User: The target is a DUF3768 domain-containing protein from an unclassified Novosphingobium.

Target sequence: MRPRRSNRKLRPTQQHRRPSRLRNLVRGDGGCSQQWNEIIMTDHGTATCNEVPRAEAIARLNDQLRKTGMGGTIVITQNVLRISGFDAVTLAAALANYDEFDSDNDPHGERDFGDLTLFGHNLLFKIDYYDSRMEFGSDDPADAEATQRVLTVLLSSDW

Starting minibinder: MERLLKQVKESAERFDIKEVRREGNKVIVRTKEGKESEAELEEPEDRYLPVVTPEGNIQFIRVIN

Here is the predicted structure of the unmutated complex.
Amino acid sequence: MRPRRSNRKLRPTQQHRRPSRLRNLVRGDGGCSQQWNEIIMTDHGTATCNEVPRAEAIARLNDQLRKTGMGGTIVITQNVLRISGFDAVTLAAALANYDEFDSDNDPHGERDFGDLTLFGHNLLFKIDYYDSRMEFGSDDPADAEATQRVLTVLLSSDW
Amino acid sequence: MERLLKQVKESAERFDIKEVRREGNKVIVRTKEGKESEAELEEPEDRYLPVVTPEGNIQFIRVIN
């Protein structure tokens, strides 16, 4: 299956954040040995030890890709490539230095979307999570081994 | 590969990079501190834009429609 995109002009995080099938009370949490993990794994789950919350674990993988190109694929569209004054090193540096995440543009804390003004144009980047065959969305974006992570840069007008 | 190596060398001139070399389908970048990084091409090089980061890491930006 082709990579999925949100049919809204919103971040793709919605398709991978459905509650897991961990509804029984005998399951541990995702980060600590808390026996009440099913309660914690709802949208309001709380980290209970020195384990990283799931959203932050995802955000760290996204940071790695955005800052270094490692752990996934960075792509640009032809319309970005055609920008007068386009420069790939400038783009890579702007991605690596981007830190303007807030509750409006990053409400889930995954750092998977942002806006850039470069080359006289408004660009955006977004990170999509696919399964290893690139057929469906990833079942666990926090699992780098099971996820093909793709950062796409495009003109905001093409979004 | 020759065009890609030229592009990597041009990108590396913007940073303090000691060496850029090719080993098969890999491009290897070495900093003056001796740190090496490498990238391996999986697709024809015409679809990639090479970038050397300030940390001396090589990455390829892929172009899509």
């Amino acid at each position: 299956m082709r990579p999925r995109r949100s049919n809204r002009k919103l971040r793709p995080t919605q398709q991978h954040r459905r509650p897991s099938r961990l509804r029984n009370l005998v399951r541990g949490d995702g980060g600590c040995s808390q026996q009440w993990n099913e309660i914690i794994m709802t949208d309001h789950g709380t980290a209970t030890c020195n384990e990283v919350p799931r959203a932050e674990a995802i955000a760290r993988l996204n940071d790695q890709l955005r800052k270094t190109g490692m752990g996934g694929t960075i792509v640009i569209t032809q319309n970005v490539l055609r920008i007068s004054g386009f420069d790939a090193v400038t783009l890579a540096a702007a991605l690596a230095n981007y830190d303007e995440f807030d509750s409006d543009n990053d409400p889930h804390g995954e750092r998977d979307f942002g806006d850039l003004t470069l080359f006289g144009h408004n660009l955006l980047f977004k990170i999509d999570y696919y399964d290893s065959r690139m057929e469906f969305g990833s079942d666990d974006p926090a699992d780098a081994e099971a996820t093909q992570r793709v950062l796409t840069v495009l003109l905001s007008s093409d979004w | 590969m020759e065009r890609l190596l030229k592009q990597v060398k041009e990108s590396a001139e913007r940073f303090d990079i000691k060496e850029v070399r090719r080993e098969g389908n890999k491009v290897i970048v070495r900093t003056k501190e001796g740190k090496e990084s490498e990238a391996e091409l999986e697709e024809p090089e015409d679809r990639y834009l090479p970038v050397v980061t300030p940390e001396g890491n090589i990455q390829f930006i892929r172009v899509i429609n």

Reply: Every structure and outcome here is a prediction, with no affinity measurement behind it.

User: What do the binder edits Glu13→Lys, Asn57→Tyr and Arg62→Lys do?

Reply: They give a predicted gain and become the parent sequence. The start has no reliable pose. Now, in the binder's last strand, Tyr57 rests against target Thr68 and Met70, while Lys62 touches target Val75 and forms backbone hydrogen bonds with Ile74 and Ile76. Helical Lys13 makes no lasting contact. Tyrosine's ring plausibly suits methionine, but no edit is isolated.

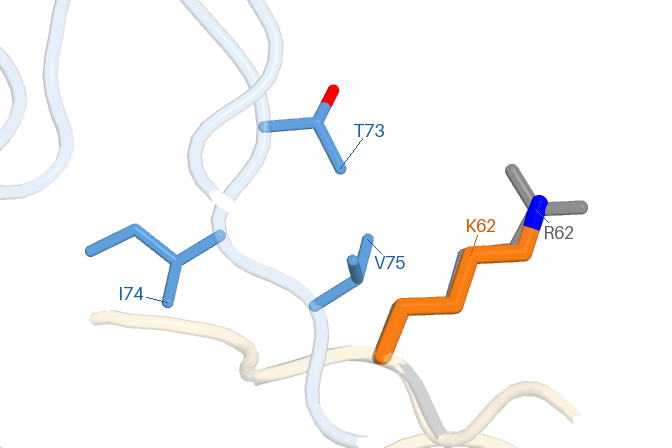
Arg62→Lys near target Thr73, Ile74 and Val75, with the old side chain gray, the new orange and target residues blue. In every panel, a dashed line is a polar contact in that particular model; a bond that most other predictions lack is treated as absent in the text.

User: What about Leu49→Gln and Pro50→Ala in the fourth strand, with Asn65→Asp at the tail?

Reply: This mutant ranks better and is carried forward. The pose shifts, and position 49 trades target Phe86 and Ala88 for Leu81. Position 50 stays off the target, and 65 still grazes target Gln78. Removing proline might help the strand, though the contacts don't establish a cause.

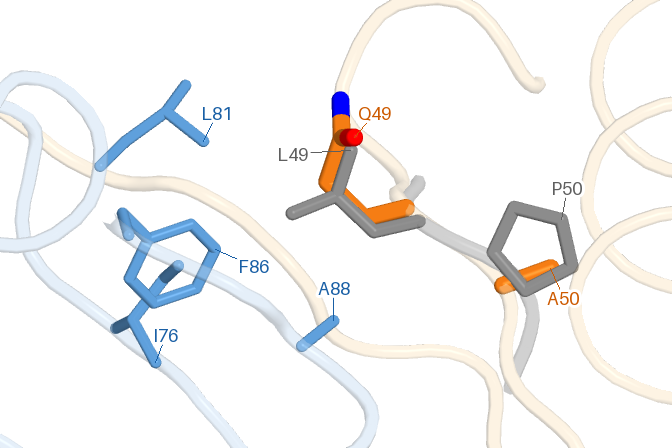
Leu49→Gln and Pro50→Ala with target Ile76, Leu81, Phe86 and Ala88.

User: And Ser11→Phe in the helix, with Lys62→Met and Val63→Tyr?

Reply: A large predicted loss, so the parent stays. No dependable pose remains. In the parent, Ser11 brushes target Val89, Lys62 pairs with the target's strand, and Val63 nestles against target Ile76, Gln78 and Leu81. Tyrosine may be too bulky there, but the other edits could also be responsible.

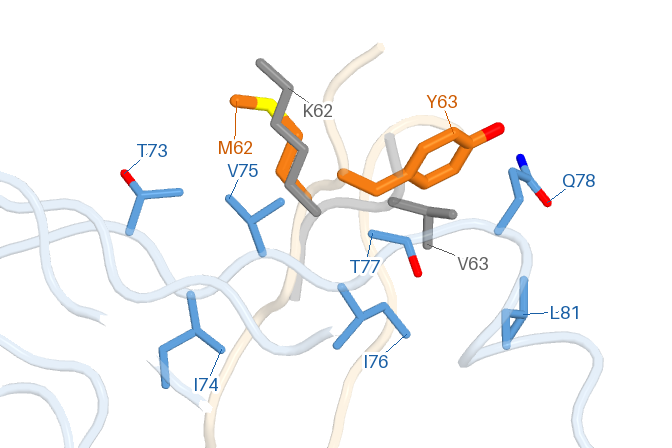
Val63→Tyr and Lys62→Met, laid onto the parent's pose, with target Ile74, Ile76, Gln78 and Leu81.

User: How do Phe15→Glu, just past the helix, Gln49→Asp and Asp65→Glu fare?

Reply: They rank far worse and are dropped. Again the model cannot place the binder confidently. Phe15 and Gln49 normally touch target Val89 and Leu81, greasy partners that probably suit carboxylates poorly. Asp65 has only its glancing contact with target Gln78 to lose.

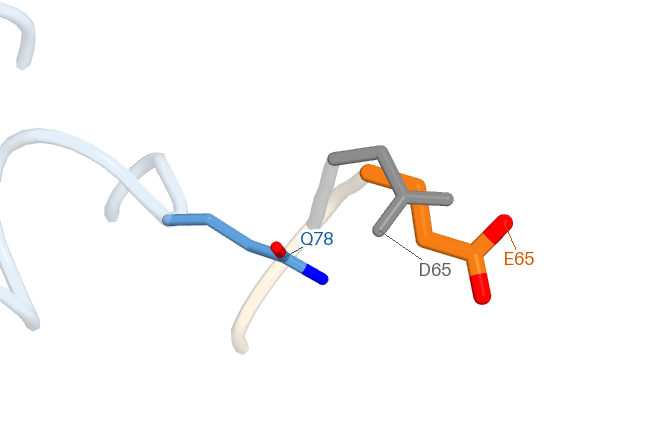
Asp65→Glu beside target Gln78.

User: What does Glu33→Ser do, in a loop?

Reply: It is computed to be favorable and joins the parent sequence. The pose moves, but neither side chain holds onto the target, so direct contacts don't explain the gain.

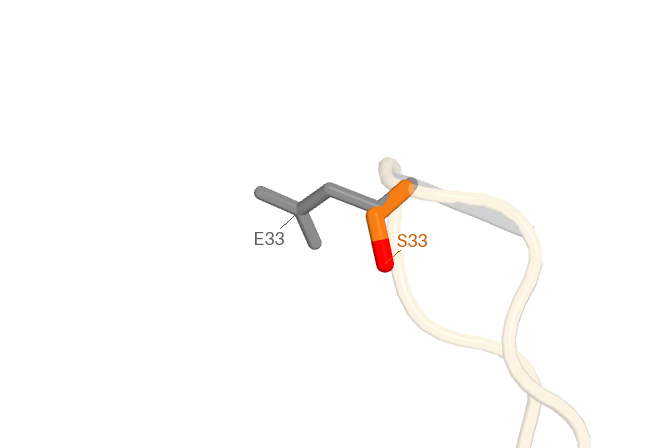
Glu33→Ser, with the old binder laid onto the new pose and no target residue close enough to draw.

User: And the loop edits Arg47→Asn and Pro54→Lys?

Reply: The mutant is a better predicted binder, and both edits are kept. Neither position steadily touches the target before or after. An effect on the binder's own loops is possible, but the reason is unclear.

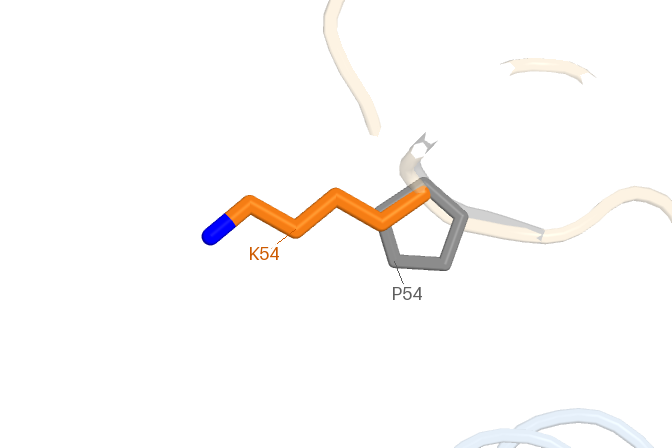
Pro54→Lys, with the old binder laid onto the new pose and no target residue within drawing range.

User: What happens with Arg14→Asp in the helix, Gln49→Phe and Val63→Leu?

Reply: Predicted binding is much weaker, and the parent stands. Arg14's salt bridge to target Asp87 and contact with Val89 disappear, and aspartate could repel Asp87. Phe49 adds target Ile76 to its Leu81 contact, while Leu63 loses Ile76 but keeps Gln78 and Leu81. Binder Gln59 also loses its hydrogen bond to target Thr68's backbone. The charge reversal is a plausible but unproven cause.

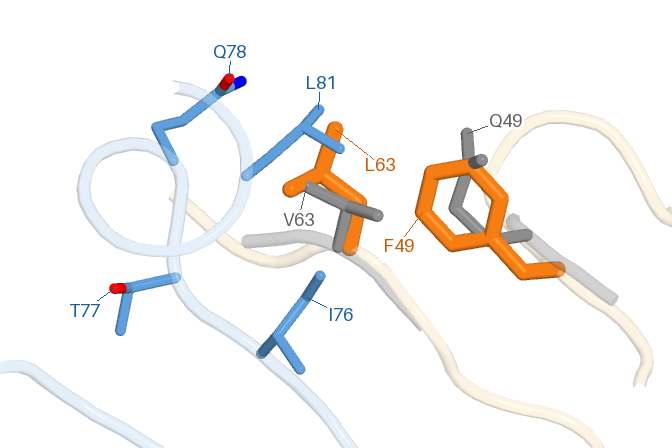
Val63→Leu and Gln49→Phe with target Ile76, Thr77, Gln78 and Leu81.

User: How about Gln49→Phe with the loop edit Glu43→Val?

Reply: That pair ranks worse and is set aside. Val43 gives up glutamate's contact with target Ser20. Phe49 leaves target Leu81 for Ile76, Phe86 and Ala88, and binder Lys62 picks up target Val75. The new hydrophobic packing brings no net benefit.

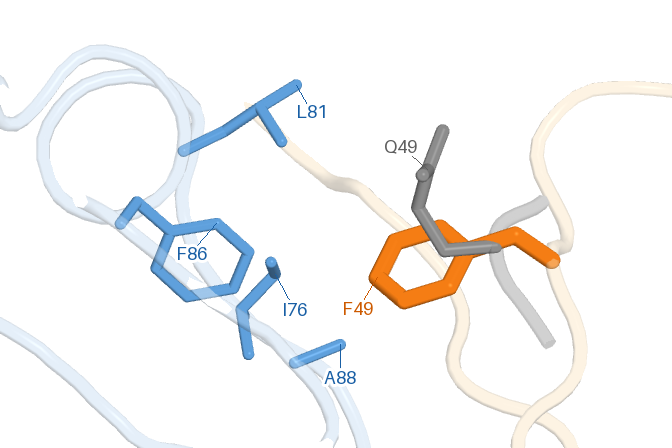
Gln49→Phe among target Ile76, Leu81, Phe86 and Ala88.

User: What if Asp65→Asn restores the original tail?

Reply: The ranking is essentially unchanged, and the parent keeps Asp65. Either residue only skims target Gln78, so the charge seems unimportant. Binder Glu43 slips off target Ser20, suggesting that contact is dispensable.

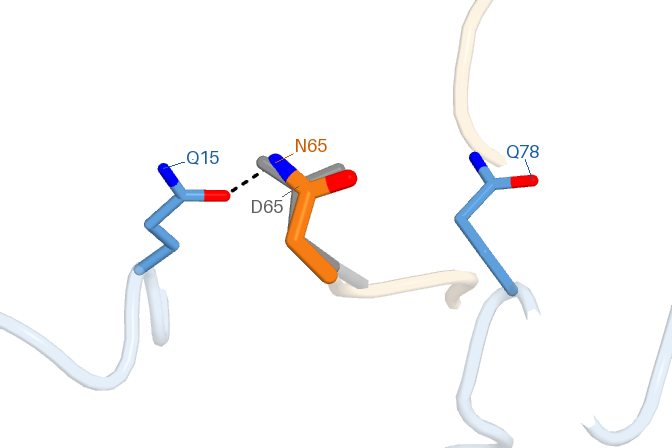
Asp65→Asn near target Gln15 and Gln78.

User: What about Leu41→Gln in a loop, with Lys62→Tyr and Ile64→Val in the last strand?

Reply: This is a far poorer predicted binder and is not kept. Gln41 loses leucine's contact with target Leu22, although Tyr62 reaches Leu22 and Thr73. The shorter Val64 retains target Val75 but loses Thr77. Backbone pairing survives at 62 and 64, so altered packing may be the problem. Target Arg27 also gains a salt bridge with binder Glu23 and contact with Glu36, but lies near the like-charged binder Arg21.

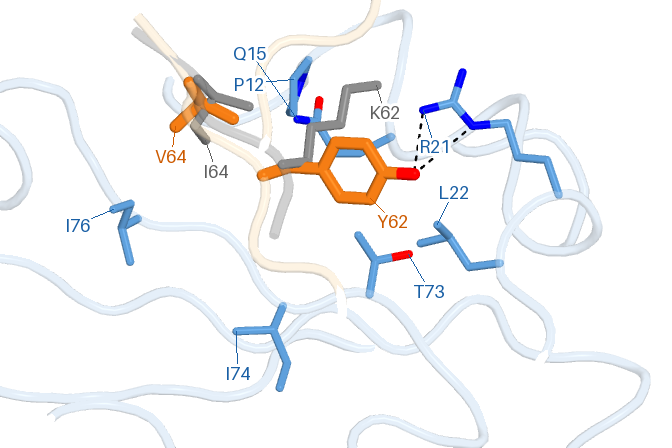
Lys62→Tyr and Ile64→Val with target residues including Leu22, Thr73, Ile74 and Ile76.

User: And Lys35→Glu in the third strand, Glu43→Met and Ile58→Tyr in the last?

Reply: They are computed to be strongly unfavorable and are discarded. The pose shifts, and all three positions disengage: 35 from target Val26, 43 from Ser20, and 58 from a backbone hydrogen bond to Asn24. That bond doesn't require isoleucine's side chain, so its loss probably reflects the shift.

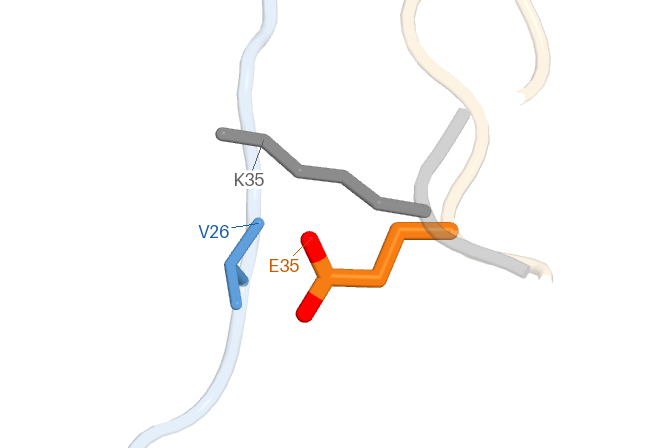
Lys35→Glu near target Val26, with the old binder laid onto the new pose.

User: What does Glu40→Ala do in the third strand?

Reply: It is predicted to be neutral, leaving the parent as it is. Glutamate only brushes target Arg21, Leu22 and Arg23, and alanine lets go. Despite the nearby arginines, this charge apparently contributes little.

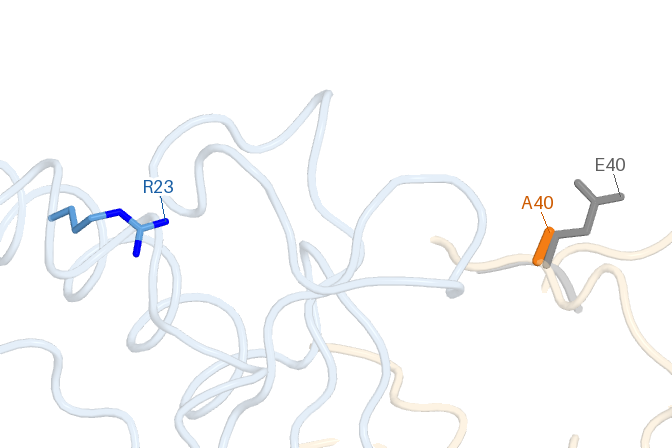
Glu40→Ala beside target Arg23.

User: How do Tyr57→Asn, Ile58→Phe and Lys62→Arg compare?

Reply: They rank far below the parent, which stays. Asn57 loses the ring's packing on target Val26, Thr68 and Met70. Phe58 loses the hydrogen bond to target Asn24 and just grazes Thr68. Arg62 preserves the backbone pairing and touches target Val75, while binder Glu43 and Ile64 release target Ser20 and Thr77. Asparagine may be too small and polar to replace tyrosine.

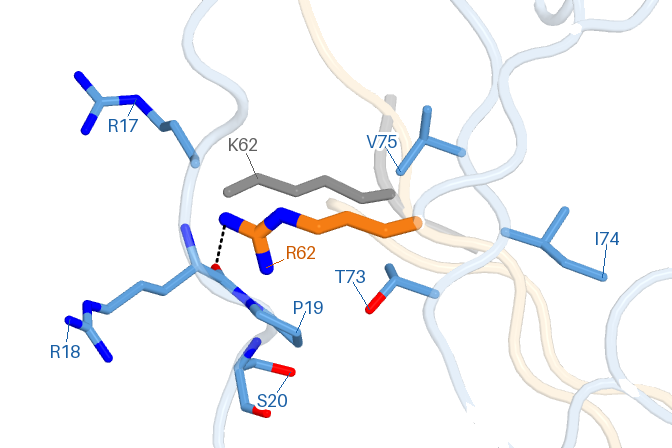
Lys62→Arg with target Arg17 to Ser20 and Thr73 to Val75.

User: And Asn47→Arg with Tyr57→Asn and Lys62→Arg?

Reply: A large predicted loss, so these reversions are dropped. Position 47 remains off the target and Arg62 keeps its backbone bonds, but the pose shifts and binder Glu43 leaves target Ser20. Asn57 again loses tyrosine's contacts, this time with Ile58 intact, which strengthens the case for the ring.

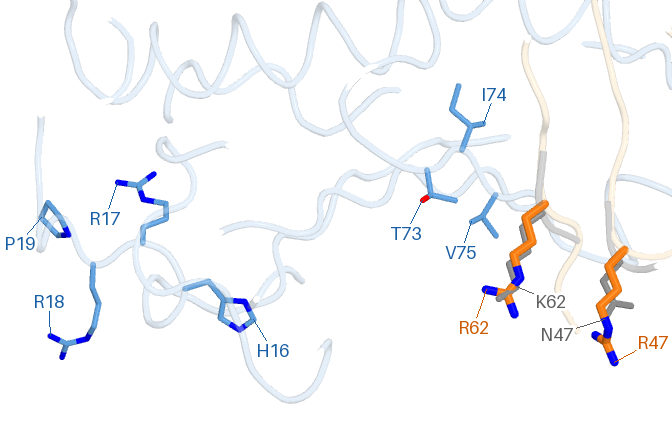
Lys62→Arg and Asn47→Arg with target His16 to Pro19 and Thr73 to Val75.

User: What about Gln49→Trp alone?

Reply: The mutant is expected to be a much weaker binder, so Gln49 stays. Tryptophan keeps target Leu81 and adds Ala88, while binder Glu43 loses target Ser20. Those contacts hardly explain the drop. A bulky ring may fit poorly here, consistent with the Phe49 mutants.

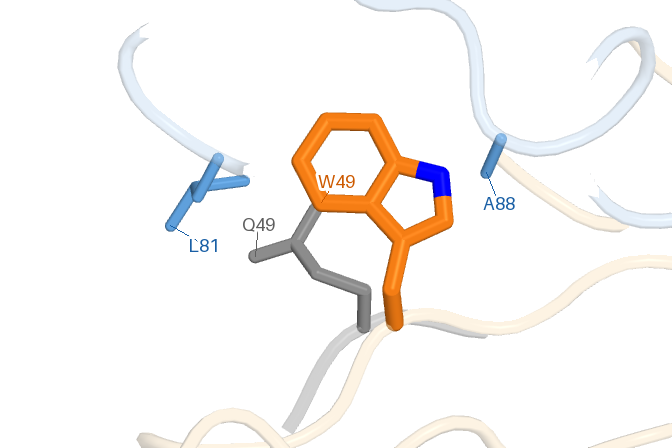
Gln49→Trp against target Leu81 and Ala88.

User: And Lys6→Glu in the helix, with Gln59→Tyr and Lys62→Arg?

Reply: It ranks about level with the parent and is not adopted. Tyr59 keeps glutamine's contacts with target Thr68 and Gly69, adds hydrogen bonds to the backbone of Arg66 and Lys67, and reaches Ile74 and Ala92. However, the pose shifts, and binder Glu43 and Gln49 lose target Ser20 and Leu81. Position 6 stays clear of the target. Arg62 maintains the pairing and appears tolerable here, pointing further toward Asn57 in the earlier losses.

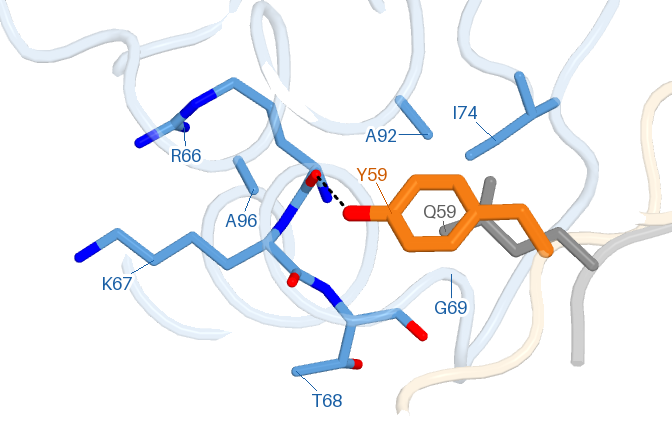
Gln59→Tyr with target Arg66 to Gly69, Ile74 and Ala92.

User: Which design comes out best?

Reply: The parent sequence carrying Glu13→Lys, Glu33→Ser, Arg47→Asn, Leu49→Gln, Pro50→Ala, Pro54→Lys, Asn57→Tyr, Arg62→Lys and Asn65→Asp. It ranks far better than the start and has a confidently predicted interface.

Final sequence: MERLLKQVKESAKRFDIKEVRREGNKVIVRTKSGKESEAELEEPEDNYQAVVTKEGYIQFIKVID

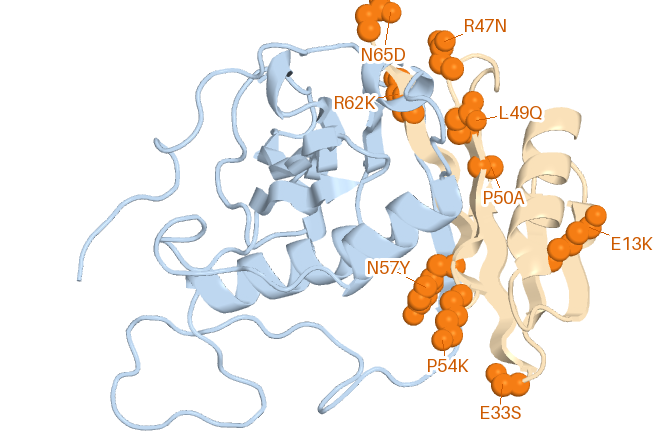
The final complex, with the target pale blue, the binder pale orange and side chains that differ from the start as orange spheres.

User: What does this target want from a binder?

Reply: The predictions favor an edge strand whose backbone, at binder positions 62 and 64, pairs with target Ile74, Ile76 and Gln78. Hydrophobic side chains surround it: Ile61 and Val63 on target Ile76, Ile64 on Val75 and Thr77, and Phe60 and Leu41 on Leu22. Binder Glu38 adds backbone pairing with target Leu25.

They also favor tyrosine at binder position 57 against target Val26, Thr68 and Met70, lysine or perhaps arginine at 62, and a hydrogen-bond donor at 59 for target Thr68's backbone. Binder Arg14 supplies a positive charge for target Asp87, while Phe15 and Val51 cover target Val89. Glutamine suits position 49, and the loops do well with Ser33, Asn47 and Lys54 for reasons that remain unclear.

The clearest thing to avoid is tryptophan at 49. Acids at 14, 15 or 49, asparagine at 57, aromatics at 58 and larger residues at 63 also accompany predicted losses, though only alongside other edits.